# Designing an antibody Fv against an AsnC family regulator

The target is an AsnC family transcriptional regulator from Paracoccaceae.

Target sequence: MHCVFVQFRCTPGKTYEVARAIYDREIVSELFSTSGDWDLIAKVYIPADEDVGHYLSENLFGVPDIVRTLTTMTFKAF

Starting Fv: VH: EVKLQESGPGLVAPSQSLSITCTVSGFSVSSRGVNWVRQPPGKGLEWLGMILPFGDAVYNSALKSRLSISKDNSKSQVFLKMNSLQTDDTARYYCARRNNGGTSTLTIYWGQGTSVTVSS VL: DIELTQSPASLAVSLGQRATISCRASKSSDDILLGENFWYQQKPGQPPKLLIYLDSKRASGVPDRFWGSGSGTDFTLNIHPVEEEDAATYYCQHRWLLIRTFGAGTKLEIK

A model of the two together, with the target as the first chain:
């Protein structure tokens, strides 16, 4: 499994609707609202044989009212 | 065609363990969560838990100490184990999952359920 | 986990009239922010069928005579006009994060 963090910028006023739709996808167990330039951060595990960009696009980025995302790859958990 | 099918022991003695297998076809068990739901005869639905694509499980808090949900991606199978059975664990046990994709309306696919009787 | 109180336990409605089924979750308004409400129909010998998700959105193939209203801790299912095939048991469900809870069910009969 690849572990990545995805930050989301949402349409103004839609952050909680986006968060609920993300949970509906049943691929994210940890999701937080954040301050600053981003509205949400999710921890996502991706199957090792999947392309990260393709997996996220098919399973997560189709949620309405996501304006932009930033995916941070990880190397090691401590 | 998405299909889910439960298989279980039918009859189990009290204090023993229940093991039920959900066999899935038409989708990958690594793409979405699989939920377990039970229904005692003539009674309502009770959510038991789910397994996420990466193998972590979440459980109904009232049953968590007795439940274990796991999967084998290579066999397209999800497993429910419940320990310390009581007669009130008698129920029809279902597995279920949602459709893929984000642009279509939500659909939930259910297995037919498997009947489990806990009787001395 | 959230307790869910569904009422009434049974309901008898004439053809063409409105049926209203209510559900109340035990959690505060904070659960409204990430909670989602669902409605299911179940006929004898069948698994449940999803009717409503995201509080008010109809699932695939569900006629527009079914609609959900309310959100958060108080929500309803409405059926209007009631038809003969609507005789069934109806369940609400609330999801908080990934945890789900069903209501006790409402048996709808056609008089």
């Amino acid at each position: 499994m690849h572990c990545v963090f995805v930050q989301f910028r949402c349409t103004p006023g839609k952050t909680y609707e986006v968060a609920r739709a993300i949970y509906d996808r049943e691929i994210v167990s940890e999701l937080f609202s954040t301050s600053g330039d981003w509205d949400l951060i999710a921890k996502v595990y991706i199957p090792a044989d999947e392309d990260v960009g393709h997996y996220l696009s098919e399973n997560l980025f189709g949620v309405p009212d996501i304006v932009r995302t930033l995916t941070t790859m990880t190397f090691k958990a401590f | 065609e998405v299909k889910l099918q439960e298989s279980g022991p039918g009859l189990v003695a009290p204090s023993q363990s229940l093991s039920i297998t959900c066999t899935v076809s038409g989708f990958s068990v690594s793409s979405r969560g699989v939920n377990w739901v039970r229904q005692p005869p003539g009674k309502g639905l009770e959510w038991l838990g789910m397994i996420l694509p990466f193998g972590d499980a979440v459980y109904n808090s009232a049953l968590k100490s007795r439940l274990s949900i796991s999967k084998d991606n290579s066999k397209s199978q999800v497993f429910l184990k419940m320990n310390s059975l009581q007669t009130d664990d008698t129920a029809r046990y279902y597995c279920a999952r949602r459709n893929n994709g984000g642009t279509s309306t939500l659909t939930i696919y259910w297995g037919q359920g498997t009947s489990v009787t806990v009787s001395s | 986990d959230i307790e869910l109180t569904q009422s009434p336990a049974s309901l008898a409605v004439s053809l063409g009239q409105r049926a209203t089924i209510s559900c109340r979750a035990s959690k505060s308004s904070d659960d409204i922010l990430l909670g989602e409400n669902f409605w299911y129909q179940q006929k004898p010998g069948q698994p449940p069928k999803l009717l409503i998700y995201l509080d008010s959105k109809r699932a695939s193939g569900v006629p527009d005579r079914f609609w959900g209203s309310g959100s958060g801790t108080d929500f309803t299912l409405n059926i209007h006009p009631v038809e003969e095939e609507d005789a069934a048991t109806y369940y609400c469900q609330h999801r908080w994060l990934l945890i789900r809870t069903f209501g006790a069910g409402t048996k709808l009969e056609i008089k």

Every structure here, and every gain, loss or tie, is computed rather than measured.

## The heavy-chain loops and their light-chain neighbours

Problem: With H: and L: marking the sequentially numbered heavy and light chains, and target residues unprefixed, what do H:G33K in CDR-H1 and L:L97V in CDR-L3 do?

Solution: They bring a large predicted loss. Originally H:Gly33 grazes Glu26 and L:Leu97 rests against Tyr23. The variant cannot be placed reliably on the target, so its contacts offer no explanation. The starting Fv remains the working design.

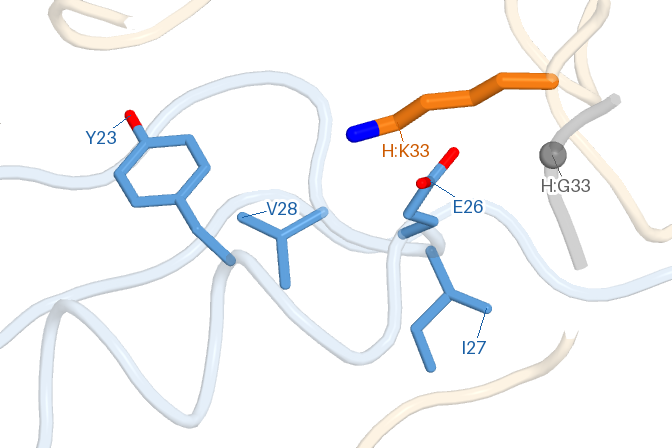
H:G33K near Tyr23, Glu26, Ile27 and Val28, with the old side chain gray, the new one orange and target residues blue. Only one of the repeated predictions is pictured each time, with dashes for its possible hydrogen bonds; only those that persist from model to model count as bonds in the text.

Problem: What follows from H:R98K in CDR-H3 with L:E36A in CDR-L1?

Solution: This variant is predicted to bind more tightly and becomes the working design. H:Arg98 hydrogen-bonds to the Asp24 backbone but sits near positive Arg25, whereas lysine forms salt bridges with Asp24 and Glu26. L:Ala36 removes a negative charge beside Asp24. Elsewhere, H:Asn100 gains contact with Arg25, and H:Ser30 with Pro47. Better charge matching probably helps, though neither replacement is tested alone.

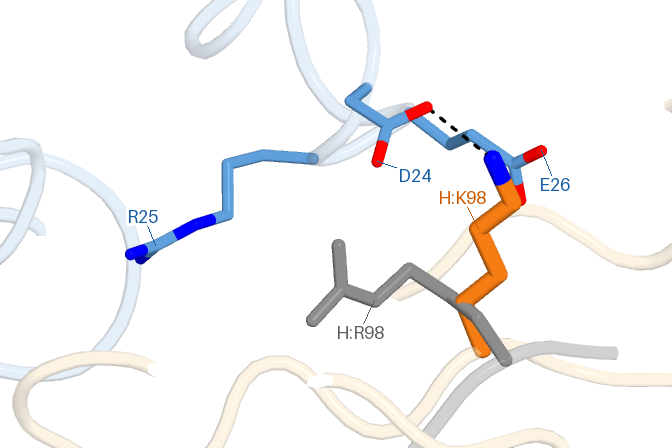
H:R98K beside Asp24, Arg25 and Glu26.

## Around Arg20, Asp24 and Glu26

Problem: How does L:D55T in CDR-L2 fare?

Solution: It underperforms in silico and is dropped. L:Asp55 forms a salt bridge with Arg20, while neutral threonine makes no lasting contact, suggesting that the charge pair matters.

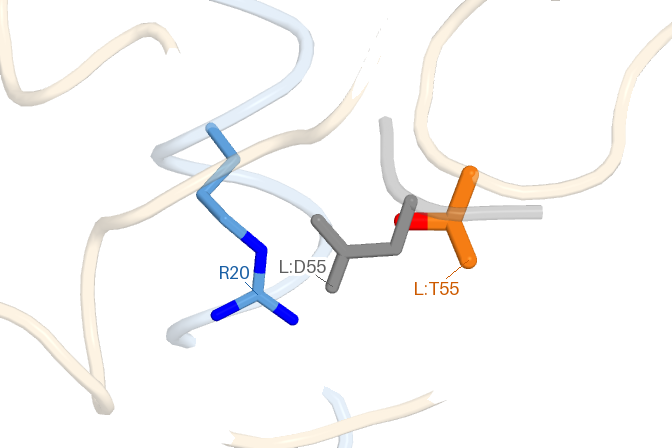
L:D55T beside Arg20.

Problem: What happens with H:M50R in CDR-H2?

Solution: Binding is predicted to weaken, so methionine stays. Both side chains lie against Glu26, but arginine gains no salt bridge there. Contacts with Pro47 and Tyr23 disappear elsewhere, perhaps outweighing new ones with Ser29 and Asp24.

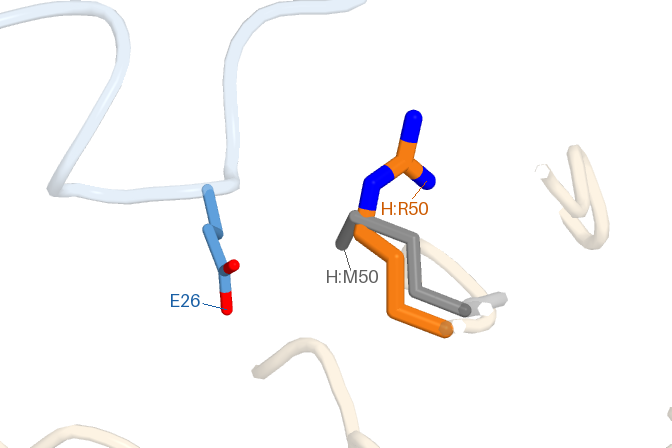
H:M50R beside Glu26.

Problem: What if H:K98R is paired with L:F38I in CDR-L1?

Solution: Predicted binding is about the same, and neither replacement is kept. Arginine bridges to Asp24 but loses Glu26 and again approaches Arg25. Isoleucine gives up the ring's packing against Asp24. These losses do not explain the tie, which cautions against crediting lysine alone for the earlier gain.

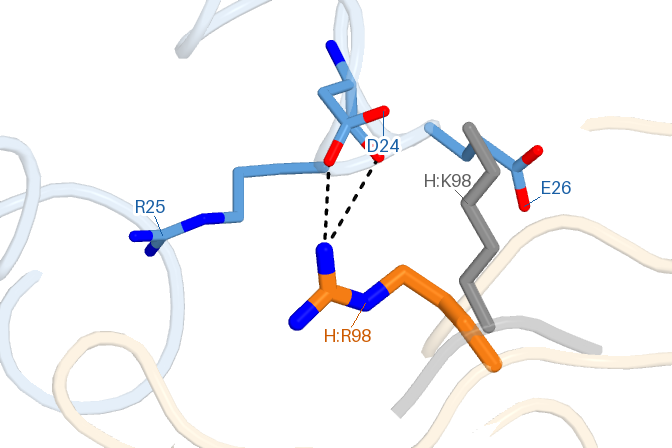
H:K98R beside Asp24, Arg25 and Glu26.

## Around Asn59 and the Glu26–Ser29 stretch

Problem: How does H:R32W in CDR-H1 perform alongside L:L97M?

Solution: The pair gives a predicted loss and is set aside. H:Arg32 hydrogen-bonds to Asn59, whereas tryptophan finds no stable partner, and neighbouring H:Ser31 loses its backbone hydrogen bond to Tyr55. L:Met97 preserves the Tyr23 contact, making the heavy-chain replacement the likelier cause.

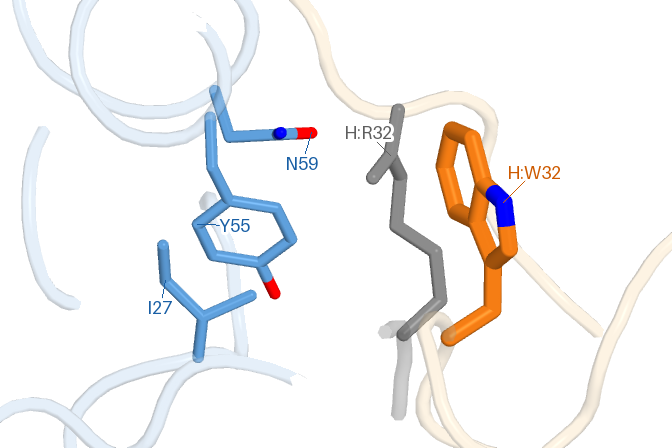
H:R32W near Ile27, Tyr55 and Asn59.

Problem: What comes of H:F54T in CDR-H2 with L:A36I?

Solution: The variant is predicted to bind much more weakly and is discarded. Threonine still touches Tyr45 but offers less surface than phenylalanine. L:Ile36 presses against Arg20, which alanine only grazes, while L:Leu54 loses its Arg20 contact. Either the missing ring or crowding at Arg20 could contribute.

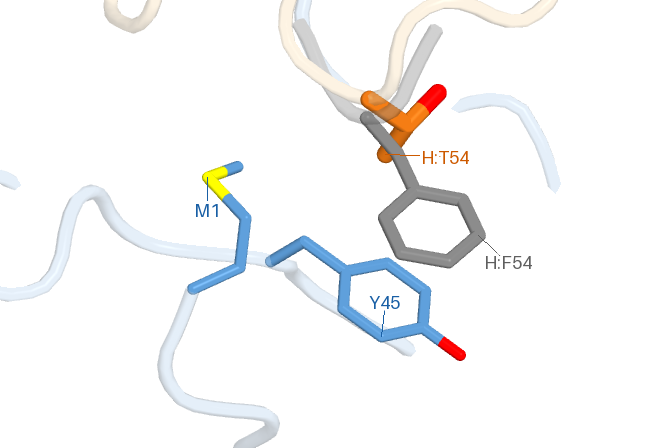
H:F54T near Met1 and Tyr45.

Problem: What does H:L52Y in CDR-H2 do?

Solution: It outperforms the working design in silico and is carried forward. Leucine hardly reaches Glu26, while tyrosine settles against it, and nearby H:Phe54 adds contacts with Val28 and Ser29. The broad ring probably fills this space better.

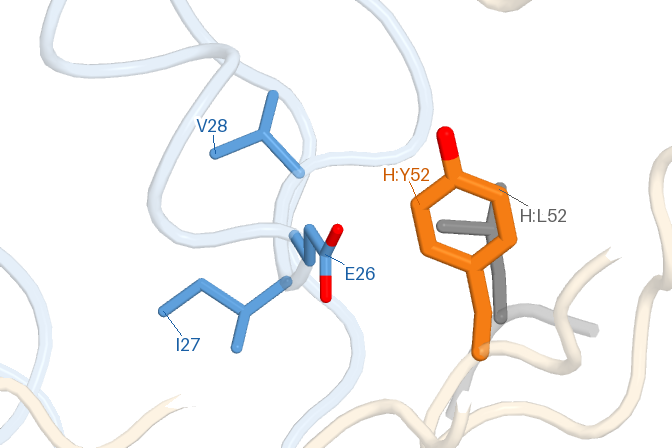
H:L52Y beside Glu26, Ile27 and Val28.

## The Arg20 helix and the adjoining loop

Problem: How do L:L34I in CDR-L1 and L:L54F in CDR-L2 fare together?

Solution: The prediction is essentially unchanged, so both leucines stay. L:Ile34 trades several glancing contacts for packing against Tyr16, and L:Phe54 reaches Asp24 as well as Arg20 and Ala21. The added contact brings no evident benefit.

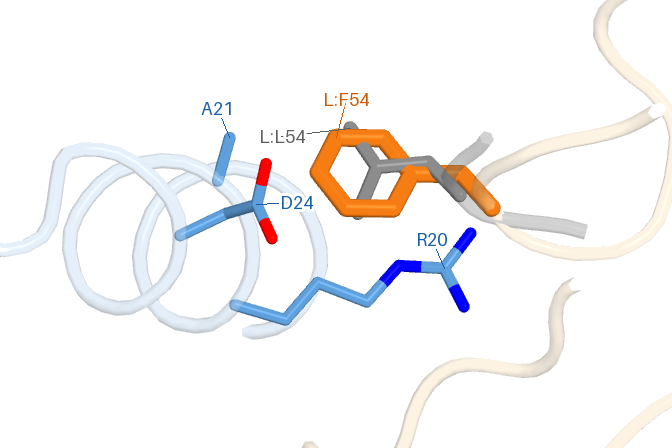
L:L54F beside Arg20, Ala21 and Asp24.

Problem: What is the effect of H:S30L with H:G33P, both in CDR-H1?

Solution: The result is a predicted loss, and neither is retained. Leucine loses serine's contact with Pro47. Proline fits more closely against Glu26 than glycine does, but hydrogen bonds from H:Asn35 to Glu26 and from L:Arg95 to the Arg20 backbone disappear. Its rigid ring may disturb the local geometry.

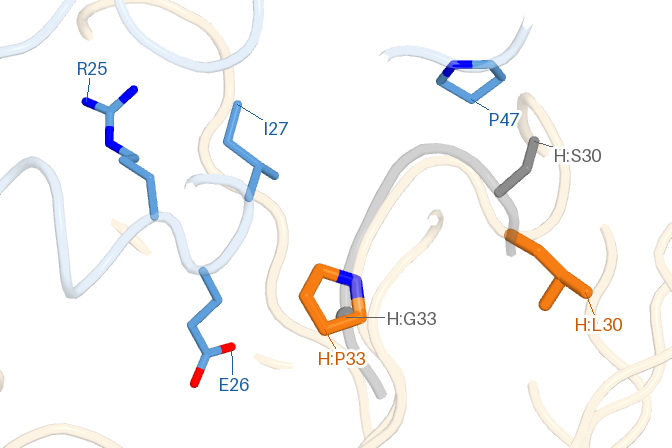
H:G33P and H:S30L with Arg25, Glu26, Ile27 and Pro47.

Problem: How does H:Y52N compare?

Solution: It underperforms by a wide margin in silico, so tyrosine stays. Asparagine scarcely reaches Glu26, and H:Phe54 loses Val28. Together with the leucine comparison, this suggests that a large ring here both covers Glu26 and supports its neighbour.

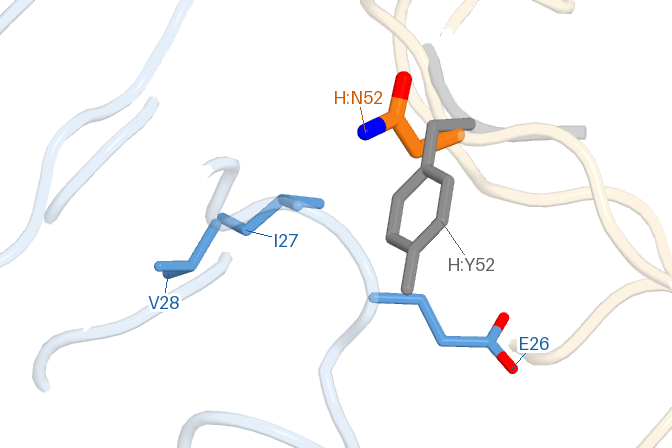
H:Y52N beside Glu26, Ile27 and Val28.

Problem: What happens when H:F54W accompanies H:N100Y in CDR-H3?

Solution: There is a predicted gain, and both enter the working design. Tryptophan keeps Val28, Ser29 and Tyr45 and adds Ile27, which H:Pro53 releases. Tyrosine retains asparagine's packing against Arg25 and adds hydrogen bonds to the Asp24 backbone and side chain. Wider coverage, longer polar reach or both may be responsible.

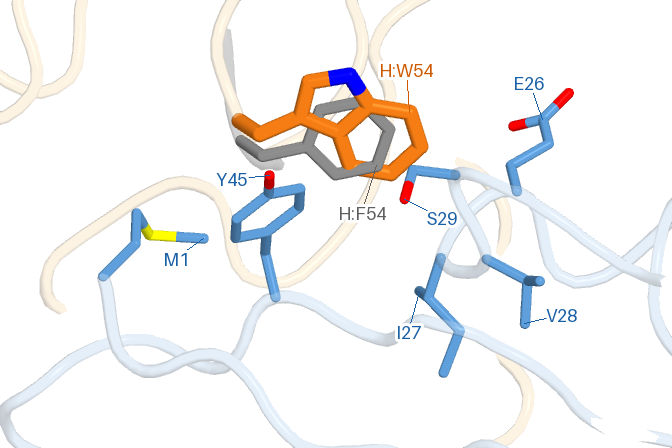
H:F54W near Ile27, Val28, Ser29 and Tyr45.

## Around Tyr23, Pro47 and Tyr16

Problem: What does L:L97E change?

Solution: Predicted binding holds level, and leucine stays. In this working design L:Leu97 has no persistent contact, and glutamate only brushes Tyr23, so little seems to be at stake.

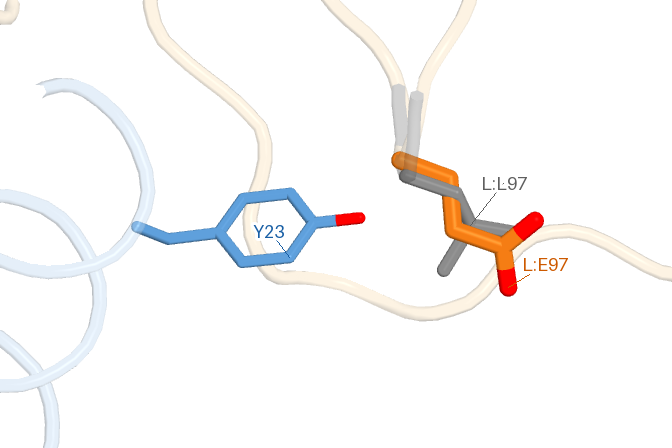
L:L97E near Tyr23.

Problem: How does H:S30T fare?

Solution: It ties in silico and is not adopted. Threonine rests against Pro47, which serine now merely grazes, but the extra methyl group apparently adds little.

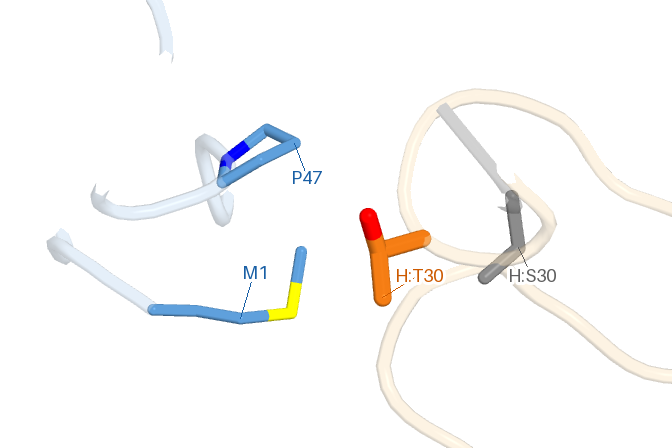
H:S30T near Met1 and Pro47.

Problem: What follows from L:L34V?

Solution: The computed effect is neutral, leaving the working design as it is. The shorter valine keeps Tyr23 and exchanges Ala19 for Arg20, plausibly an even trade.

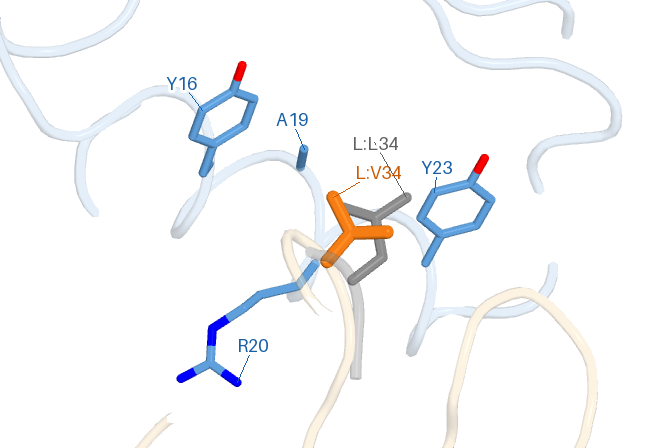
L:L34V near Tyr16, Ala19, Arg20 and Tyr23.

Problem: What does L:L33F in CDR-L1 do?

Solution: The variant is predicted to bind about as tightly and is not kept. Phenylalanine loses leucine's packing against Tyr16, suggesting that this contact contributes little.

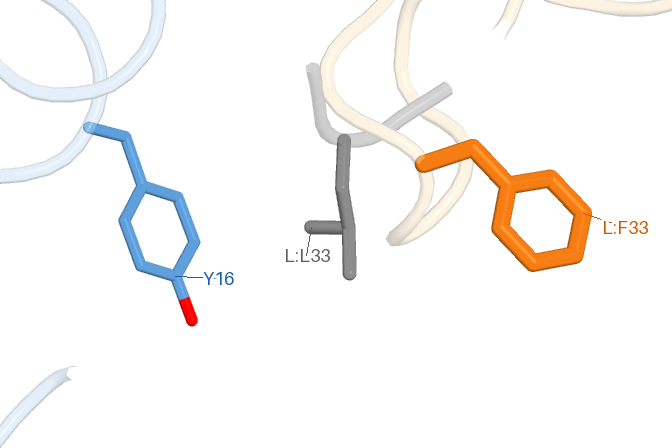
L:L33F near Tyr16.

## The whole interface

The best design carries H:L52Y, H:F54W, H:R98K, H:N100Y and L:E36A. It is predicted to bind much more tightly than the starting Fv, with moderate confidence in the modelled interface.

Final Fv: VH: EVKLQESGPGLVAPSQSLSITCTVSGFSVSSRGVNWVRQPPGKGLEWLGMIYPWGDAVYNSALKSRLSISKDNSKSQVFLKMNSLQTDDTARYYCARKNYGGTSTLTIYWGQGTSVTVSS VL: DIELTQSPASLAVSLGQRATISCRASKSSDDILLGANFWYQQKPGQPPKLLIYLDSKRASGVPDRFWGSGSGTDFTLNIHPVEEEDAATYYCQHRWLLIRTFGAGTKLEIK

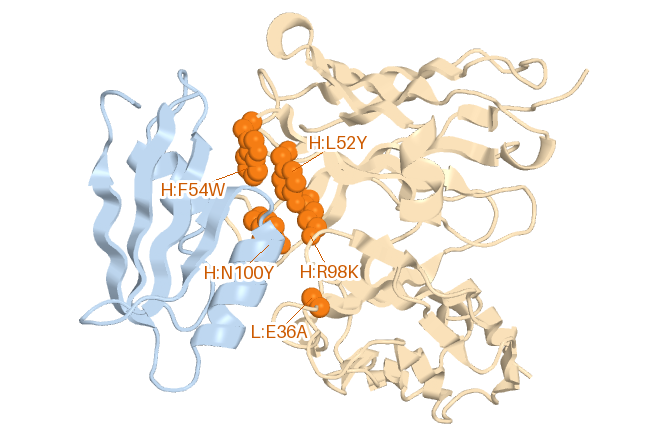
The final complex, with the target pale blue, the binder pale orange and side chains that differ from the start as orange spheres.

The predictions favor large aromatics along Glu26–Ser29: H:Tyr52 against Glu26, and H:Trp54 spanning Ile27, Val28, Ser29 and Tyr45. Around acidic Asp24 and Glu26, they favor positive or hydrogen-bonding partners, supplied by H:Lys98, H:Tyr100, L:Arg95 and L:Arg100, with small, neutral L:Ala36 nearby. They also favor keeping acidic L:Asp55 opposite Arg20, H:Met50 against Glu26 and H:Arg32 within reach of Asn59.

Single replacements argue against a small polar residue at H:52, arginine at H:50 and removing the charge at L:55. Paired replacements warn, less certainly, against shrinking H:54, replacing H:Gly33, or placing tryptophan at H:32 or an acidic or bulky residue at L:36. The hydrophobic exchanges tried at L:33, L:34 and L:54 appear tolerated but offer no predicted gain.